A protein surface rich in short side chains gives a binder little to grip, so the fit has to come from close nonpolar contact and from hydrogen bonds to exposed backbone. This is the problem at a mostly helical site on a STAS/SEC14 domain-containing protein from Parvularculaceae, where glycine, alanine and proline lie beside larger leucine, histidine and lysine residues. The binder is a 116-residue nanobody. All structures and binding outcomes here are computed, and none has been checked by experiment.

Target sequence: MAEAAQLQIQDDIARAFSVKAQRTFYRENNQVYAIVGANPELKVVSDVWFDRFDTQQEFQDVLKYILSLFHTGRYRYWLADLRFLKSEFGDSEHWLVNTLVPAIVGAGLQREAVVLPDTSSCDDVKKMYSTATHALEVLADEKIRGFHDIALARRWLLEGETP

Starting nanobody: EVQLQASGGGLVQAGGSLRLSCAASRSISSSKQNGWYRQAPGKQRELVASILYNGRTIYPDSVKGRFAISRDNAENTVYLQMNSLKPEDTAVYYCNTYGPNFEEFWGQGTQVTVSS

Predicted structure:
């Protein structure tokens, strides 16, 4: 019931990638802050974020779940949709760069597309994207790329290098 | 806390073999994931081999068929067998482990140099 309602909130990702919701994540105040979807035929895992997460544990819960999906061997591509995220990563940035990125590359990640809010809305998201790019330059410099356009993100994610 | 000690690097002629070891200070039987990464001069660190808790292994195309990762829980050690070595395999090689809660530990690197 709640999962179907949250899937409606992020309809354009579900349509573009034909992902089905796998797990909905709630803050302690019972508000949705993330939905993880998957399409094993396209080998895609997606996550969509809403408003904020309140703790490092809330951030890590989502990403550890995504990692567990990659451990199954059914997925190669990761779509992260940050357009509706309002909060900074804060202390979670270090864990993301130094722990999660190497782990998910080692679990078989081939490409991650990050869908970003428009440039007028988020210096904090720009900082997070720069940090993720830096981690890629250290571990897998061709594997993470940012987009404002879902169709372009889909093409690159599924087909690879474009000029 | 887990301390990792990578060893087994050295100088080897092209076509040769080396076996790297990553010894852990504590049990790795509950580890979710173990890996070997390398960093060549002027390049970013890249995955070389990974072994998951369920035995699945992952290799990039550049080393597939030449390198083999294995894990010995009784010895608390992860190995990288490197065969048919090429000059482009020259790098510092690093091992890591992820525990059951994905707590991460890295070893210090061991240098591998492949001469032509």
């Amino acid at each position: 019931m709640a999962e179907a309602a949250q899937l409606q909130i992020q309809d354009d990702i579900a349509r573009a990638f034909s992902v089905k919701a796998q797990r909905t994540f709630y803050r302690e105040n019972n508000q949705v802050y993330a939905i993880v979807g998957a399409n094993p035929e396209l080998k895609v895992v997606s996550d969509v974020w809403f408003d904020r997460f309140d703790t490092q544990q809330e951030f890590q819960d989502v990403l550890k779940y995504i990692l567990s999906l990659f451990h199954t061997g059914r997925y190669r591509y990761w779509l992260a949709d940050l357009r509706f995220l309002k909060s900074e990563f804060g202390d979670s940035e270090h864990w993301l760069v130094n722990t999660l990125v190497p782990a998910i590359v080692g679990a078989g990640l081939q490409r991650e597309a990050v869908v970003l809010p428009d440039t007028s809305s988020c210096d904090d998201v720009k900082k997070m994207y720069s940090t993720a790019t830096h981690a890629l330059e250290v571990l897998a410099d061709e594997k993470i790329r940012g987009f404002h356009d879902i169709a372009l993100a889909r093409r690159w994610l599924l087909e690879g290098e474009t000029p | 806390e887990v301390q990792l000690q990578a060893s087994g690097g050295g100088l080897v002629q092209a076509g040769g073999s080396l076996r790297l070891s990553c010894a852990a200070s504590r049990s790795i039987s509950s580890s979710k994931q173990n890996g070997w990464y390398r960093q060549a001069p002027g390049k970013q660190r890249e995955l070389v081999a990974s072994i998951l808790y369920n035995g699945r292994t992952i290799y990039p195309d550049s080393v597939k068929g030449r390198f083999a990762i294995s894990r010995d829980n009784a010895e608390n050690t992860v190995y990288l067998q490197m065969n048919s070595l090429k000059p482009e395999d020259t790098a510092v090689y690093y091992c890591n482990t992820y525990g059951p809660n994905f707590e991460e530990f890295w070893g210090q690197g061991t240098q591998v140099t492949v001469s032509s």

Numbering runs sequentially along each chain and follows no antibody scheme. Every mutation is in the nanobody, and each trial is made on and compared with the parent, meaning the best design up to that point.

## Trial 1: L52S

L52, in CDR2, rests against target H71. The L52S variant is predicted to bind much less tightly than the parent. The model cannot place it on the target with confidence. Serine is probably too short and polar to replace leucine's contact with the histidine ring.

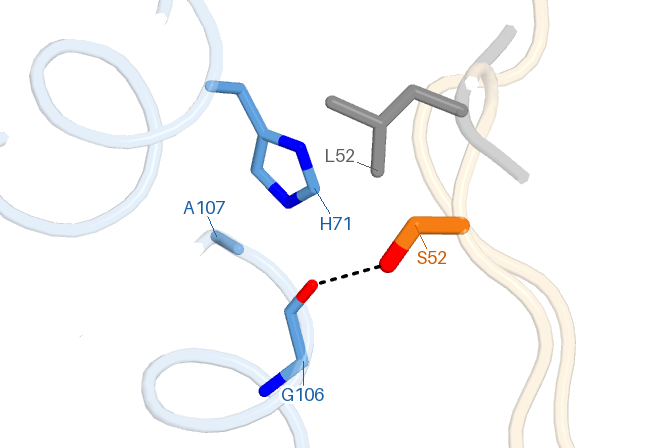
L52S near target H71, G106 and A107, with the old side chain in gray, the new one in orange and target residues in blue. The close-ups each come from a single predicted structure, whose polar contacts are dashed; some don't hold up in repeat predictions, and the text doesn't count them.

## Trial 2: I58A

I58, also in CDR2, covers target A107 and G108. In terms of predicted binding, I58A makes the nanobody inferior to the parent. No reliable pose emerges. These target residues have little or no side chain, so the binder presumably has to supply the bulk, and alanine offers too little.

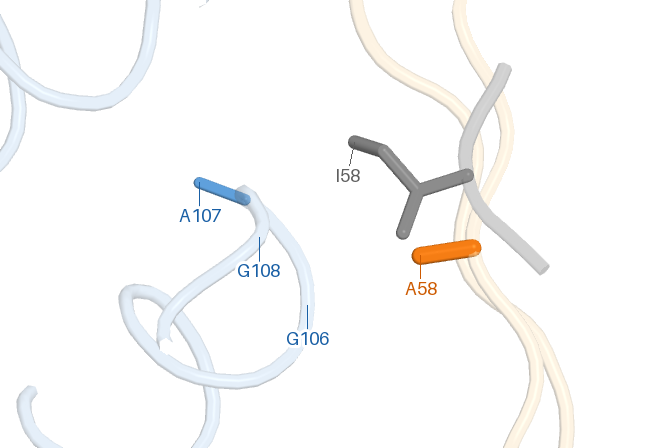
I58A with target G106, A107 and G108.

## Trial 3: E104L

E104, in CDR3, lies against target T99 and hydrogen-bonds to it. Introducing E104L improves predicted binding, and this variant becomes the parent. Leucine gives up the hydrogen bond but keeps the contact. It may suit threonine's methyl group while sparing the cost of partly burying a charge.

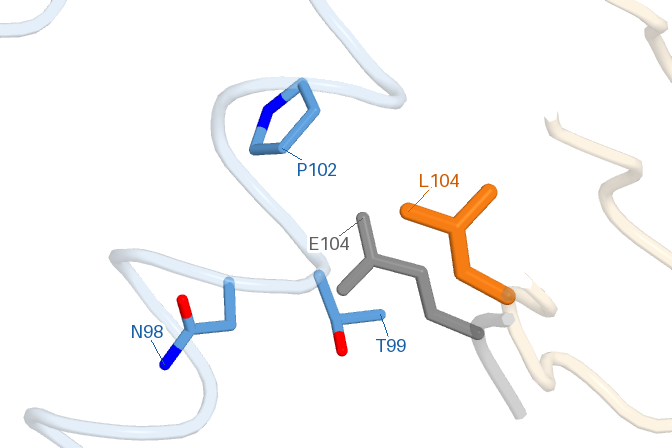
E104L with target N98, T99 and P102.

## Trial 4: Y53R

Y53, in CDR2, touches target H71. The Y53R variant is expected to bind more tightly than the parent and is carried forward alongside E104L. The arginine makes no lasting contact with the target, while binder I58 gains one with target G106. The loop may settle differently, but the contacts do not clearly explain the gain.

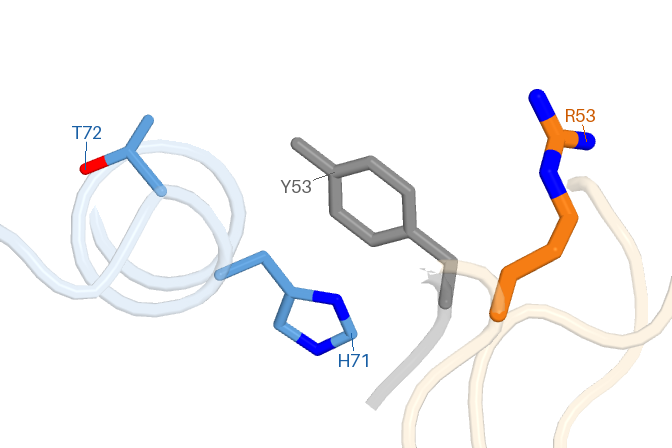
Y53R with target H71 and T72.

## Trial 5: Q33S

Q33, in CDR1, contacts target H71 and A103, hydrogen-bonding to the histidine and to the alanine's backbone. For predicted binding, Q33S leaves the nanobody far inferior to the parent.

Serine keeps the bond to H71 but loses A103, and the pose shifts. Binder R56 trades its bonds to the backbone of target F70 and A107 for one to G73, and binder I58 leaves target G106. Binder K32 now meets target H71, and binder N54 bonds to the backbone of target T72. With this parent's neighboring residues, glutamine's reach seems necessary to bridge H71 and A103.

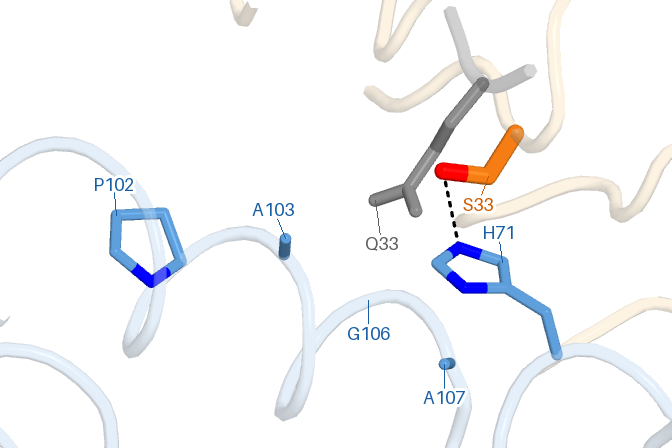
Q33S with target H71, P102, A103, G106 and A107.

## Trial 6: K32L

K32, in CDR1, only grazes target H71. Introducing K32L impairs predicted binding. Leucine does settle against H71, binder Y98 gains target L67 and H71, and binder Q33 gains target G106. However, Q33 loses its close fit against H71, and binder R56 loses its bonds to the backbone of target F70 and A107. The added contacts apparently do not repay the disturbance.

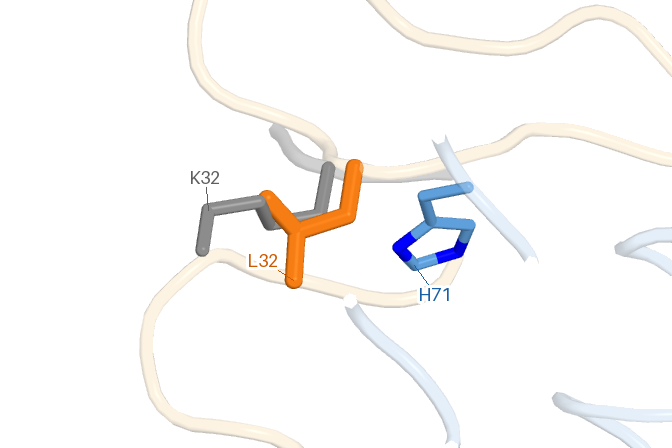
K32L beside target H71.

## Trial 7: Q33D

Q33 spans target H71 and A103 in the parent. The Q33D variant is predicted to bind far less tightly, and its placement is uncertain. Aspartate is shorter, is charged and cannot donate a hydrogen bond to a backbone carbonyl, all of which may count against it here.

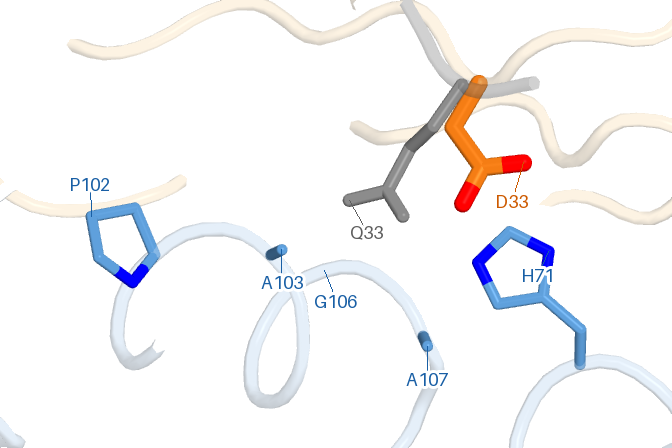
Q33D laid onto the parent's pose, with target H71, A103 and G106.

## Trial 8: F102Y

F102, in CDR3, sits against target L67 and H71. In modelled binding, F102Y is on par with the parent, which is retained. Tyrosine keeps both contacts and adds target K64, while binder I58 loses target G106. The ring likely does the same work with or without a hydroxyl.

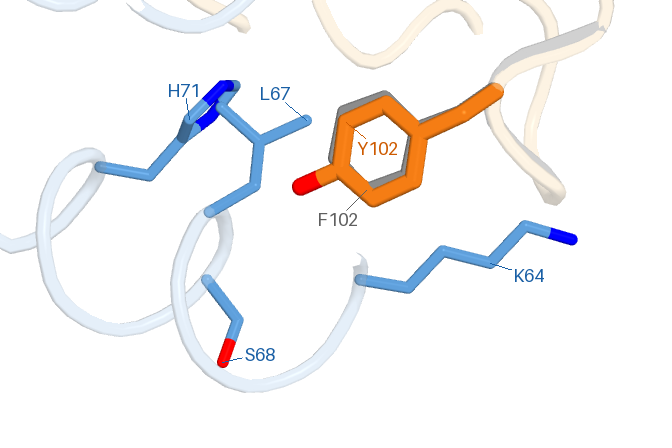
F102Y with target K64, L67, S68 and H71.

## Trial 9: L52F

L52 is the CDR2 leucine against target H71. Introducing L52F severely impairs predicted binding, and no dependable pose is found. Since both serine and phenylalanine fare poorly, the position seems to need a particular size and shape as well as nonpolar character.

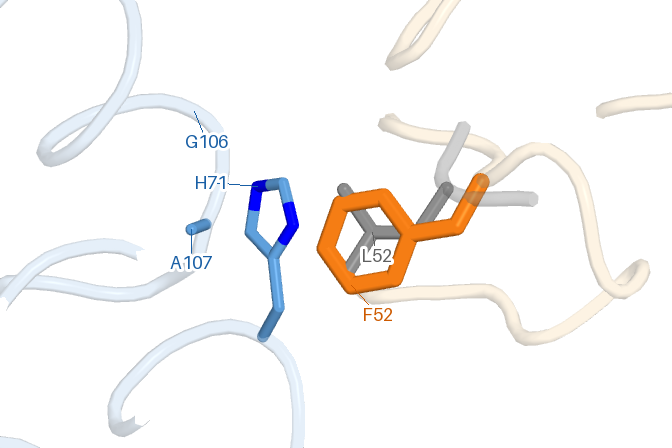
L52F with target H71, G106 and A107.

## Trial 10: L52N

The same leucine next to target H71 now becomes asparagine. The L52N variant is expected to bind much less tightly than the parent, and the model cannot settle on a pose. Asparagine is close to leucine in size and branching, which suggests that the nonpolar surface matters too.

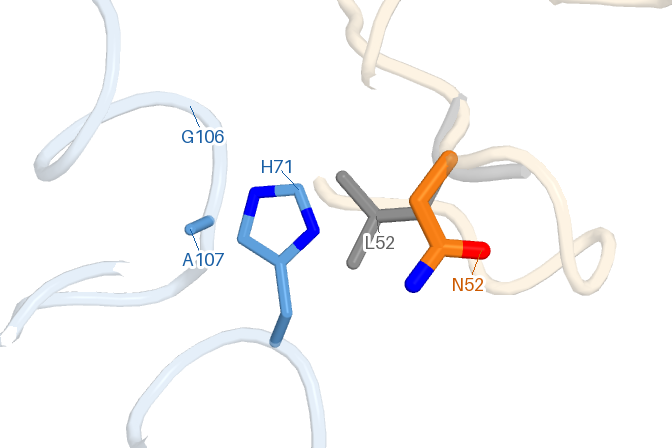
L52N superimposed on the parent's pose, with target H71, G106 and A107.

## Trial 11: S50M+Y98D+N101S+F102L

S50, in CDR2, touches target G106 and bonds to its backbone. In CDR3, Y98 contacts target T99 and A103 and bonds to their backbone, N101 bonds through its own backbone to target K64, and F102 meets target L67 and H71.

For predicted binding, this set makes the nanobody far inferior to the parent. It has no trustworthy pose. Crowding at G106, a charge near A103 and the loss of aromatic rings are plausible causes that cannot be separated.

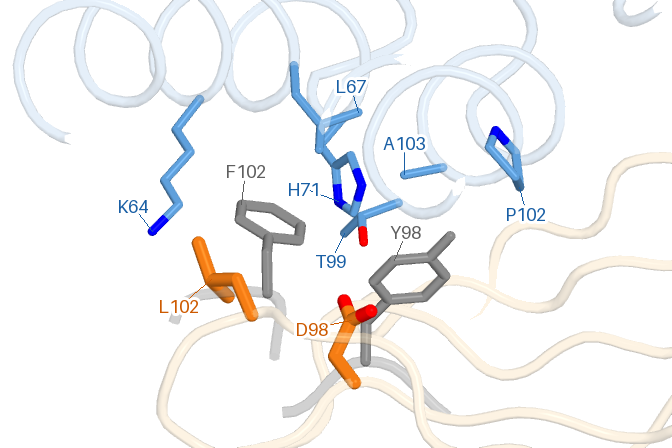
F102L and Y98D laid onto the parent's pose, with target K64, L67, H71, T99 and A103.

## Trial 12: R56Q+I58L+Y98R+F102L

R56, in CDR2, touches target G73 and bonds to the backbone of target F70 and A107. I58 covers target G106 to G108, Y98 meets target T99 and A103, and F102 meets target L67 and H71.

Together these mutations greatly impair predicted binding and leave the pose undetermined. Altering CDR2 and CDR3 at once may remove too much support, though no single mutation can be blamed.

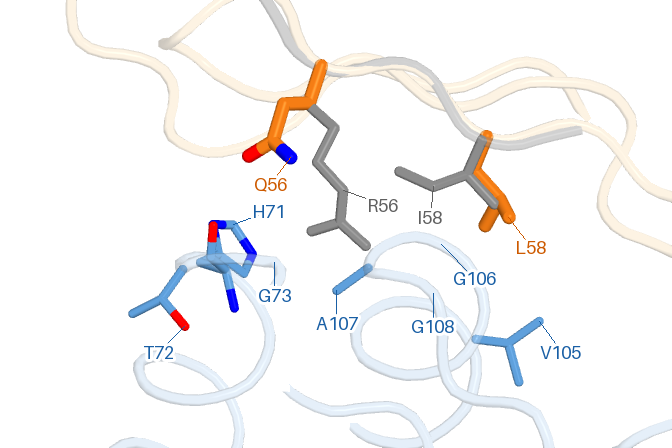
R56Q and I58L laid onto the parent's pose, with target H71 to G73 and V105 to G108.

## Trial 13: R56S+I58L+F102L+L104Y

In the parent, R56 reaches target F70, G73 and A107, and I58 covers target G106 to G108. F102 touches target L67 and H71, and L104 touches target T99. The variant is predicted to bind far less tightly.

The pose shifts. S56 has no persistent contact, L58 keeps only G106, L102 trades H71 for target K64, and Y104 stays on T99. Binder L52 loses H71 and binder N101 loses its bond to K64. New contacts from binder K32 to target H71 and binder Q33 to target G106 apparently cannot make up for the loosening of CDR2.

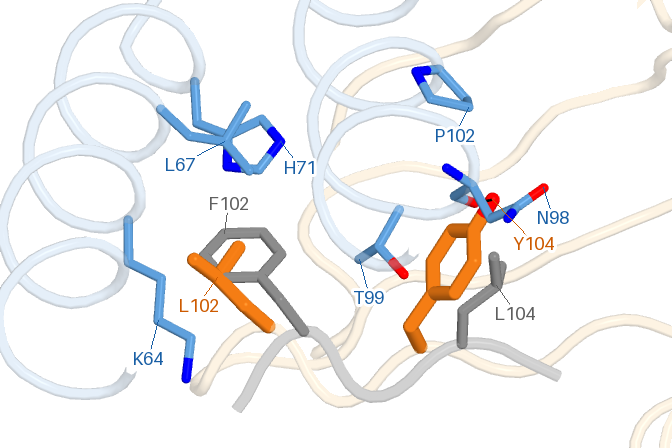
F102L and L104Y with target K64, L67, H71, T99 and P102.

## Trial 14: Q33R+L52Y+R56K+F102M

Q33, L52 and F102 all touch target H71, while R56 bonds to the target backbone at F70 and A107. In terms of expected binding, this combination is far inferior to the parent. The model finds no convincing placement. Rebuilding so much of the histidine's surroundings may spoil the fit, and L52Y resembles the unfavorable L52F, but neither cause is isolated.

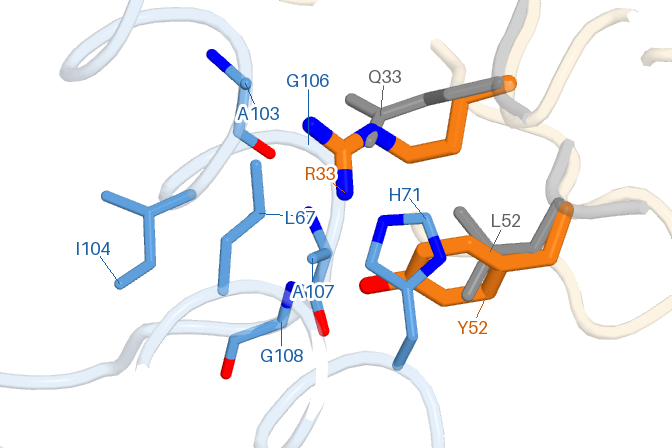
Q33R and L52Y superimposed on the parent's pose, with target L67, H71, A103 and G106.

## Trial 15: L52H+R56H+Y98I+F102W

L52 and F102 flank target H71, R56 reaches the target backbone at F70 and A107, and Y98 lies against target T99 and A103. Introducing this set sharply impairs predicted binding, with no reliable pose. Losing L52 could be enough, judging by the single mutations there, so little can be said of the others.

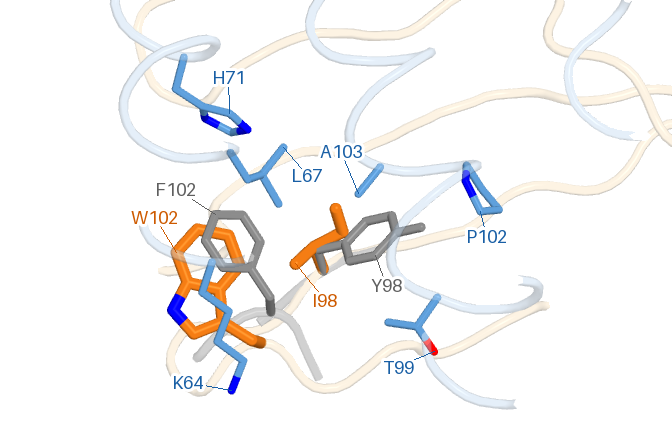
F102W and Y98I laid onto the parent's pose, with target K64, L67, H71, T99 and A103.

## Trial 16: Q33S+I58N+N101D+L104F

Q33 bridges target H71 and A103, I58 covers target G106 to G108, N101 bonds to target K64, and L104 touches target T99. The variant is expected to bind much less tightly than the parent.

In a shifted pose, S33 bonds to H71, N58 bonds to the backbone of G106, and D101 has no stable contact. F104 spreads over target T99, P102 and A103, and binder K32 gains H71. Meanwhile binder R56 loses its bond to target F70, binder Y98 its close fit against T99, and binder F102 its contact with H71. Shortening residue 33 while thinning the nonpolar contacts nearby is a possible cause.

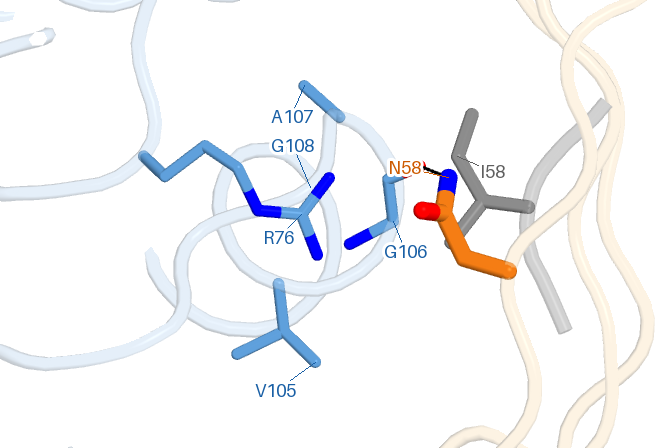
I58N with target R76 and V105 to G108.

## Trial 17: K32L+Q33S+Y98F+P100S

K32 grazes target H71, Q33 bridges target H71 and A103, and Y98 bonds to the backbone of target T99 and A103. P100, in CDR3, has no regular target contact. In predicted binding, this combination is superior to the parent and replaces it.

L32 lies against H71, S33 hydrogen-bonds to it, and F98 contacts target L67, H71 and A103. S100 still makes no steady contact. Binder L104 gains target P102, and binder I58 loses target G106. As in trial 5, binder N54 and R56 bond to the backbone of target T72 and G73, with R56 releasing F70 and A107.

K32L and Q33S are each unfavorable alone, so context matters. Serine may leave room for leucine and phenylalanine to close around H71, with F98 covering A103 in glutamine's absence. No variant isolates Y98F or P100S, so the gain belongs to the set.

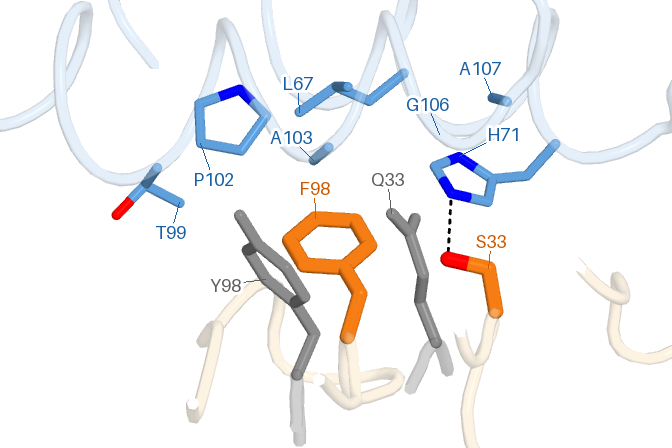
Y98F and Q33S with target L67, H71, T99, P102 and A103.

## The resulting design

The best design overall is that of trial 17, carrying K32L+Q33S+Y53R+Y98F+P100S+E104L. It is predicted to bind far better than the starting nanobody, and its interface is modelled with confidence.

Final sequence: EVQLQASGGGLVQAGGSLRLSCAASRSISSSLSNGWYRQAPGKQRELVASILRNGRTIYPDSVKGRFAISRDNAENTVYLQMNSLKPEDTAVYYCNTFGSNFELFWGQGTQVTVSS

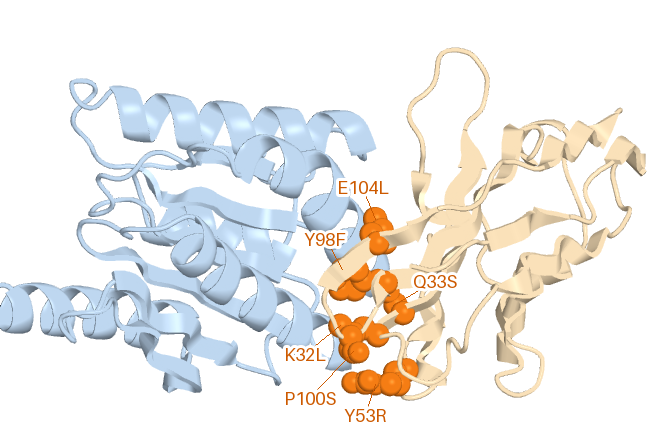
The whole final complex, with the target in pale blue, the nanobody in pale orange and the side chains that differ from the start as orange spheres.

## What the predictions favor

The predictions favor enclosing target H71 with the nonpolar binder residues L32, L52 and F98, plus a hydrogen bond from S33. Position 52 looks especially strict, as smaller, aromatic and polar replacements for leucine all fare badly. Serine at 33 is favored only together with the mutations at 32, 98 and 100. Otherwise glutamine is preferred.

The flat stretch at target A107 and G108 suits the bulk of binder I58. Target T99 favors leucine over glutamate at binder position 104, and target K64 and L67 accept phenylalanine or tyrosine at 102. Arginine is preferred to tyrosine at 53, for unclear reasons.

Binder Y37, S50, N54 and R56 hydrogen-bond to the target backbone at P102, G106, T72 and G73, respectively. In the framework, L47 covers target V105 and G106, W106 meets target P102, and Q44 meets target V138. None of these binder positions is tested alone, so their importance is inferred from the model.

The predictions argue against replacing L52, trimming I58 to alanine, placing aspartate at 33, or adopting K32L or Q33S on its own. A new contact appears worthwhile only when the neighboring side chains can accommodate it.